# Fitting a nanobody to a glyoxalase surface

This site on a Phaeodactylibacter glyoxalase poses a mixed chemical problem. Its helices and loops set glutamates and other polar groups beside proline, alanine and leucine, so a binder must cover nonpolar surface while compensating polar groups for the water they lose.

Target sequence: MTDDQKISIRPEVLTKDIESTPAEHFQNATLRPVLKLQNELLQAVFLHMMDKRKVSFRQQSPQDQAAQIKHSLSKDKRLRFQLLGVVIGQFTTAEYTEFLALEQEAVRRIFTMMAQRLKDGLIKTT

Starting nanobody (VHH): EVQLVESGGGLVQAGGSLRLSCAASGFTSSDYSAYWYRQAPGKEREWVAAIRFDGTTSYADSVKGRFTISRDNSKNTVYLQMNSLKPEDTAVYYCNVLVRYSIVSAEFYWGQGTQVTVSS

All structures and binding effects here are computed predictions, and none has been measured. Numbering is sequential along each chain, rather than by an antibody scheme, and residues belong to the binder unless marked as the target's.

Initially, framework residues Y37, R45, W47 and W110 meet the target stretch from E19 to P22, while CDR3 lies along the target helix from T93 to L102.

## T56R and I103L

T56 in CDR2 has no persistent contact, while I103 in CDR3 rests against target T93 and hydrogen-bonds through its backbone to target T97. Calculations indicate that the pair favors complex formation, and this design becomes the current lead.

R56 forms a salt bridge with target D4 and lies against target I7, whereas L103 only grazes target Y96 and L100. The arginine's reach is a plausible explanation, though neither substitution is tested alone.

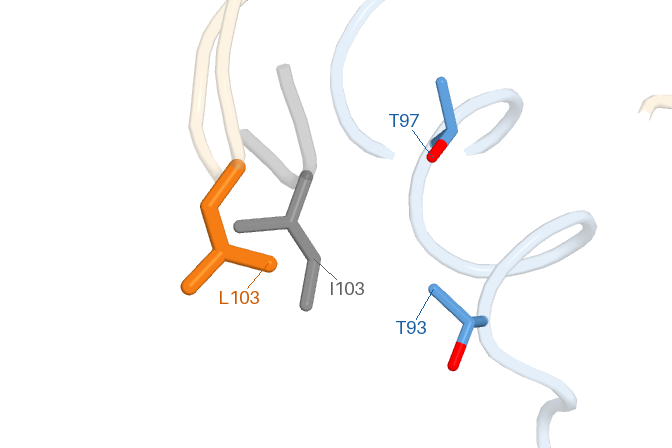
I103L with target T93 and T97, showing the old side chain in gray, the new in orange and target residues in blue. In every panel, a dashed line is a polar contact in that particular model; the text counts only contacts that most of the models share.

## T57I

T57 in CDR2 makes no lasting contact. When T57I is introduced, predicted binding is essentially unchanged, and the current lead stays. Isoleucine also finds no partner, which probably explains the indifference.

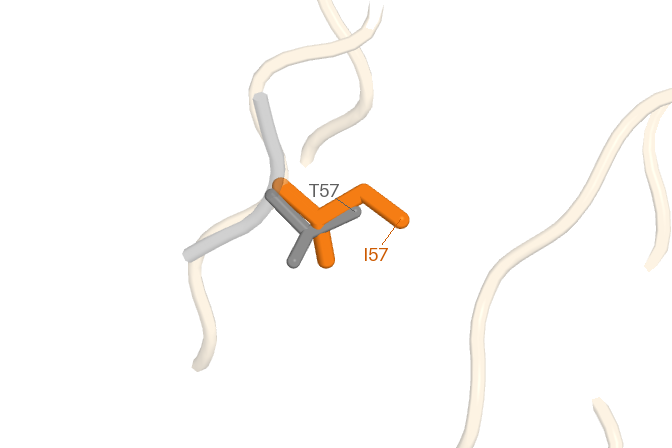
T57I, with no target residue near enough to draw.

## S29F, R52K and S58T

S29 in CDR1 and S58 in CDR2 lack steady contacts, while R52 in CDR2 hydrogen-bonds to target H25 and pairs with target E98. The binder bearing these substitutions is predicted to fall far short of the current lead and is dropped.

No reliable bound arrangement emerges. Lysine keeps the charge but may miss arginine's spread of hydrogen-bond donors, although the cause cannot be isolated.

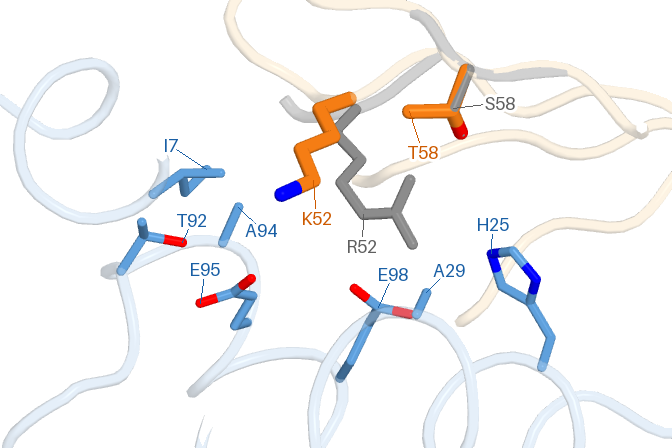
R52K and S58T laid onto the earlier design's pose, with target I7, H25, A29, T92, A94, E95 and E98.

## Y35S, N96Q and R100K

Y35 in CDR1 lies against target H25 and hydrogen-bonds to target E98. In CDR3, N96 grazes target P22 and R100 rests on target T97. This combination seems to hurt predicted binding severely and is discarded.

Q96 settles against target P22 and K100 still meets target T97, but S35 reaches nothing, and R52 loses its bond to target H25. Removing tyrosine's ring and hydroxyl is a likely cost.

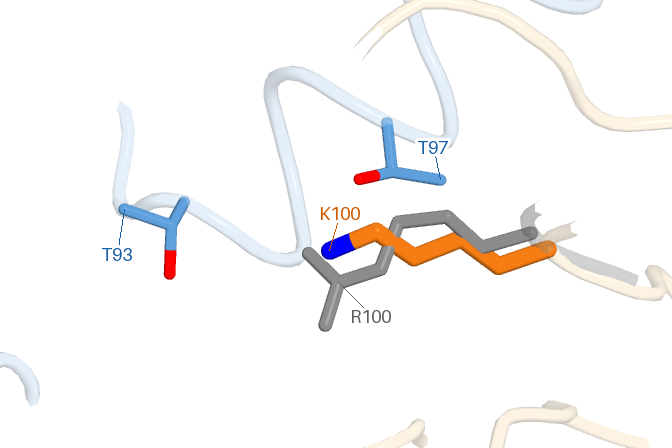
R100K with target T93 and T97.

## N96R, S105K and F108Y

In CDR3, N96 and S105 brush target P22 and L100 respectively, while F108 nestles among target P22, A101 and L102. Calculations indicate that these substitutions strongly disfavor complex formation, so the current lead stands.

The binder cannot be placed with confidence. Two added charges and a hydroxyl may be costly near this nonpolar patch.

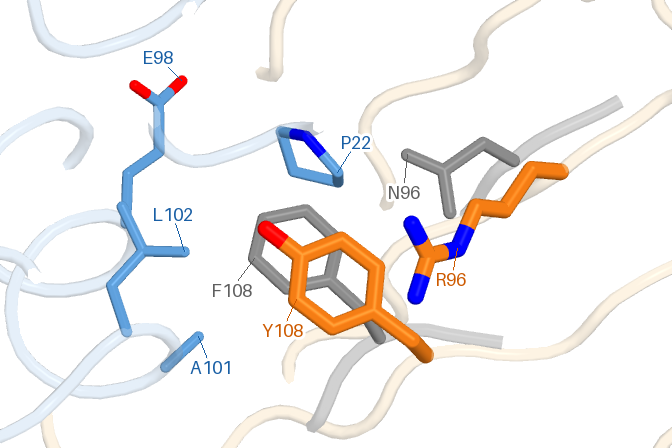
F108Y and N96R with target P22, E98, A101 and L102.

## Y35H, L103D and F108I

Y35 engages target H25 and E98, L103 skims target Y96 and L100, and F108 covers the nonpolar patch. When all three are replaced, modelled binding is greatly weakened, and the design is set aside.

There is no dependable structure to interpret. Shrinking two aromatic residues and adding a carboxylate near nonpolar surface could each contribute.

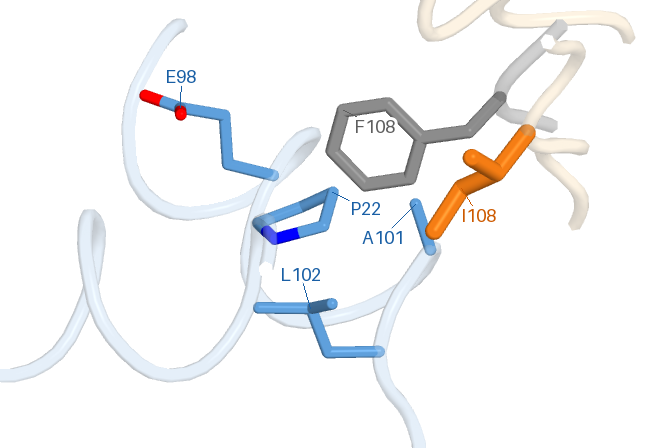
F108I with target P22, E98, A101 and L102.

## F53L, T57I and S58T

In CDR2, F53 contacts target A94 and T97, while T57 and S58 have no regular partners. The binder bearing these substitutions is predicted to outperform the current lead and replaces it.

L53 keeps only target T97, I57 remains free, and T58 brushes target H25. R52 shifts its hydrogen bond from target H25 to T30, and R56 pairs with target E95, though near the like-charged target R10. Since T57I alone is neutral, the other substitutions may help by letting these arginines rearrange.

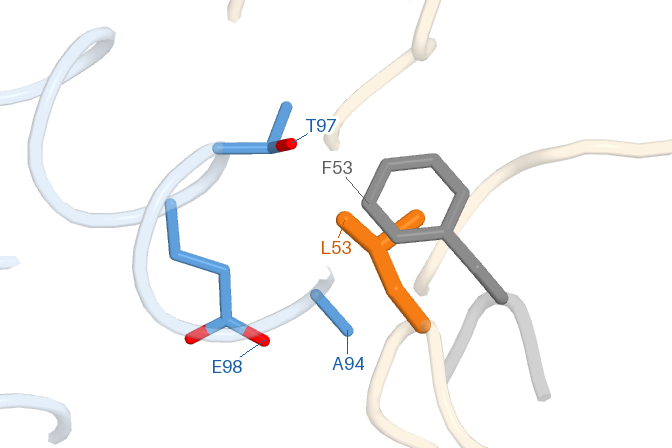
F53L with target A94, T97 and E98.

## R52N

R52 now hydrogen-bonds to target T30 and forms a salt bridge with target E98. R52N seems to hurt predicted binding greatly and is not kept.

N52 has no steady contact, and R56 loses its bridge to target E95. This single substitution shows that position 52 matters, probably because a short, neutral amide can neither span the gap nor complement the carboxylate.

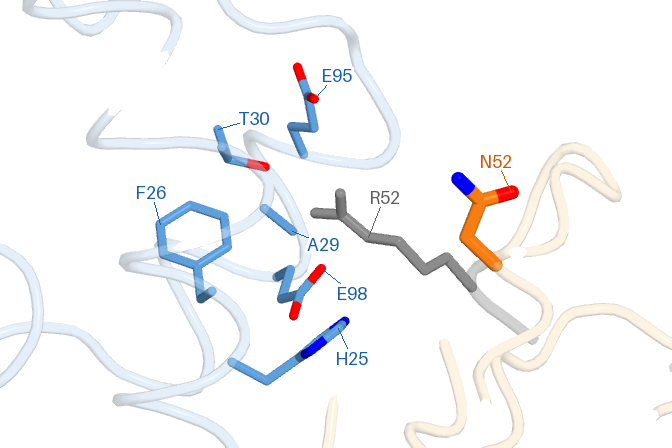
R52N with target H25, F26, A29, T30, E95 and E98.

## L98M and V104Y

In CDR3, L98 lies against target E98 and V104 against target L100. Calculations indicate that the pair disfavors complex formation, leaving the current lead in place.

M98 adds a contact with target A101, but Y104 only grazes target L100. The ring may fit less well than compact valine, or methionine's flexibility may carry a cost.

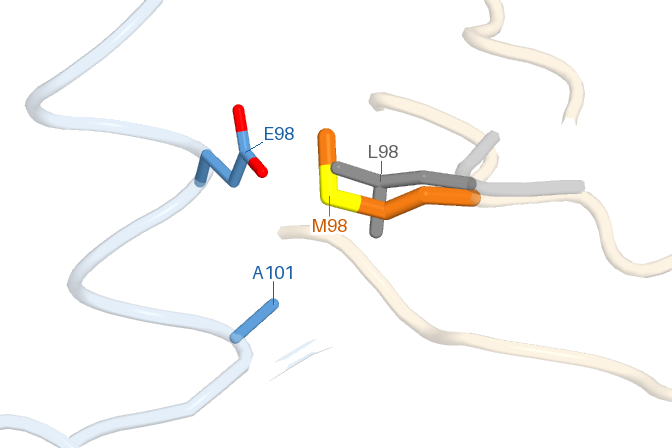
L98M with target E98 and A101.

## R100Y and F108H

R100 rests on target T97, and F108 on target P22, A101 and L102. With both substitutions introduced, predicted binding is weakened, and neither is retained.

Y100 keeps target T97 and adds packing and a hydrogen bond to the backbone of target A94. However, H108 holds only target P22, and L53 leaves target T97. The lost packing apparently outweighs the gains.

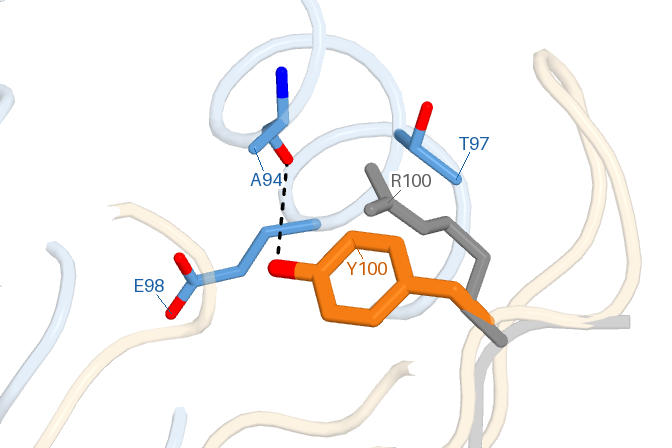
R100Y with target A94, T97 and E98.

## R52Y and R100I

R52 engages target T30 and E98, while R100 contacts target T97. The binder bearing this pair is predicted to underperform the current lead, which stays.

Y52 hydrogen-bonds to target H25 and leans on target E98, and I100 still meets target T97, although L53 and L103 lose their contacts there. Tyrosine reaches the surface but cannot form a salt bridge, which may explain part of the loss.

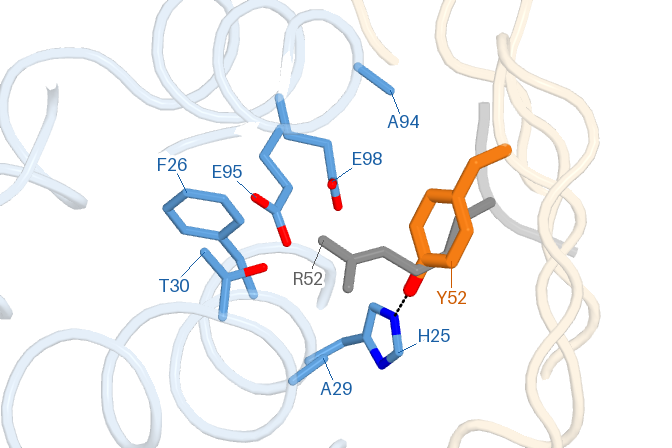
R52Y with target H25, F26, A29, T30, A94, E95 and E98.

## T58R

T58 makes only glancing contact with target H25. T58R seems to help predicted binding, and this design becomes the current lead.

R58 forms a salt bridge with target E19, hydrogen-bonds to target H25 and lies against target A29. R52 also settles onto target H25. The gain belongs to this one substitution, probably because the long cationic side chain reaches partners that threonine cannot.

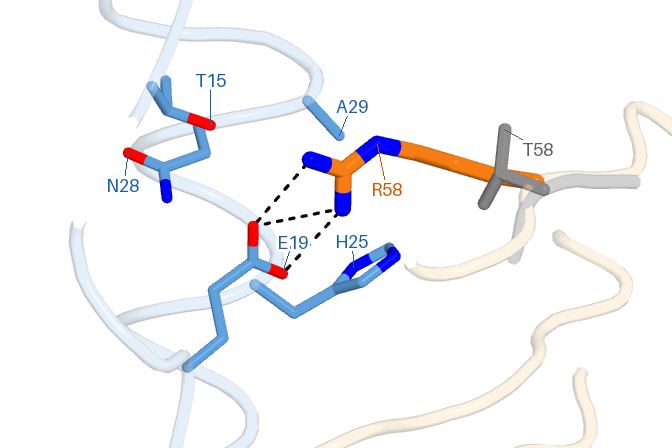
T58R with target T15, E19, H25, N28 and A29.

## R56D, R58S and F108M

R56 meets target I7 and E95, R58 engages target E19, H25 and A29, and F108 covers the nonpolar patch. Calculations indicate that these substitutions strongly disfavor complex formation, and they are dropped.

D56 and S58 have no lasting contacts, and M108 keeps only target P22. Lost charge pairing and reduced packing probably compound each other.

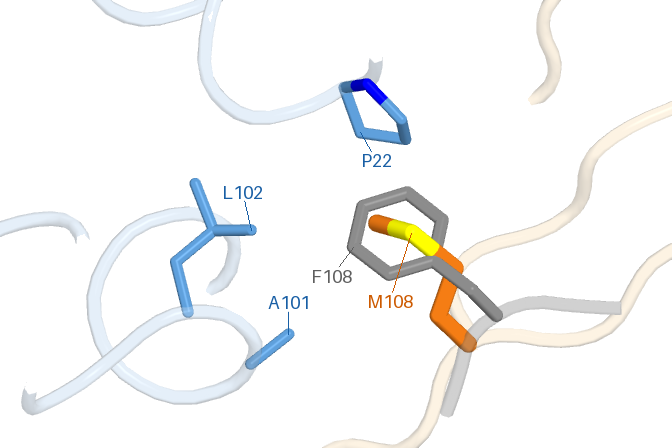
F108M with target P22, A101 and L102.

## R58S and V104P

R58 spans target E19, H25 and A29, while V104 touches target L100. When this pair is introduced, modelled binding is greatly weakened, so the current lead remains.

S58 merely brushes target H25. P104 still meets target L100, but the hydrogen bonds from Y35 to target E98 and from the L103 backbone to target T97 disappear. Proline may distort CDR3, adding to the loss of the arginine.

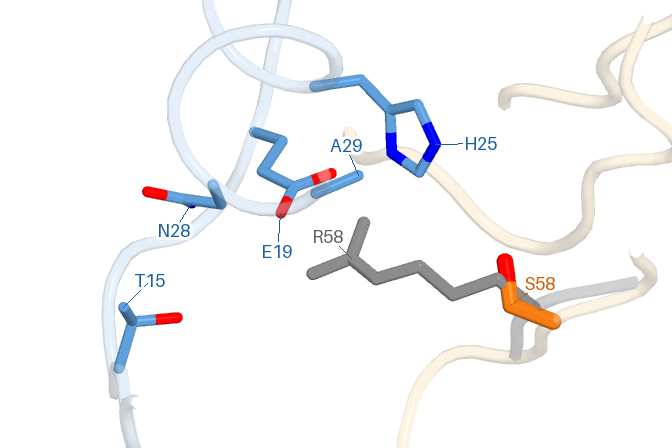
R58S with target T15, E19, H25, N28 and A29.

## Y35T, R56L and F108N

Y35 contacts target H25 and E98, R56 meets target I7 and E95, and F108 sits on the nonpolar patch. The binder bearing these substitutions is predicted to trail the current lead by a wide margin and is discarded.

T35 loses contact, L56 scarcely reaches target I7, and N108 only skims target A101. New contacts from W47 and R58 to target H25 apparently cannot compensate.

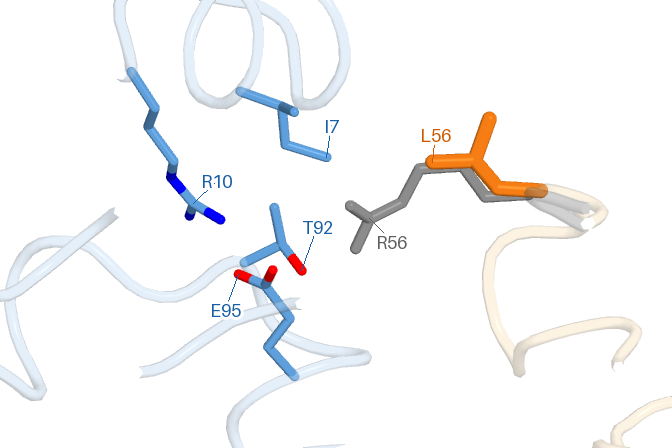
R56L with target I7, R10, T92 and E95.

## What this surface asks of a binder

The best design carries F53L, T56R, T57I, S58R (by way of threonine) and I103L. It is predicted to bind far better than the starting nanobody, with a confidently modelled interface.

Final sequence: EVQLVESGGGLVQAGGSLRLSCAASGFTSSDYSAYWYRQAPGKEREWVAAIRLDGRIRYADSVKGRFTISRDNSKNTVYLQMNSLKPEDTAVYYCNVLVRYSLVSAEFYWGQGTQVTVSS

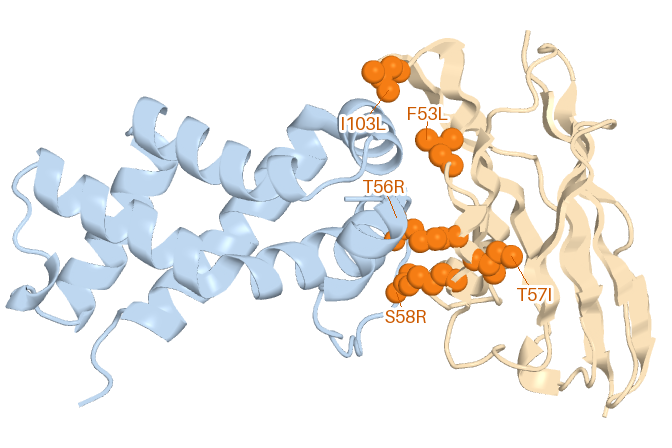
The whole final complex, with the target pale blue, the binder pale orange and side chains that differ from the start as orange spheres.

The predictions favor long, positively charged CDR2 side chains facing the target's glutamates: R52 at target E95 and E98, R56 at target E95, and R58 at target E19. The evidence is firmest for R52 and R58, each tested by a single substitution.

They also favor keeping Y35 against target H25 and E98, F108 on target P22, A101 and L102, and compact V104 beside target L100, although these positions change only alongside others. The framework contacts along target E19 to P22 persist but are untested, while position 57 accepts threonine or isoleucine.

The designs predicted to bind less well suggest what to avoid: shortening or neutralizing the CDR2 arginines, shrinking the aromatic residues at 35 and 108, bringing polar groups to the nonpolar patch, and gaining a new contact at the expense of established ones.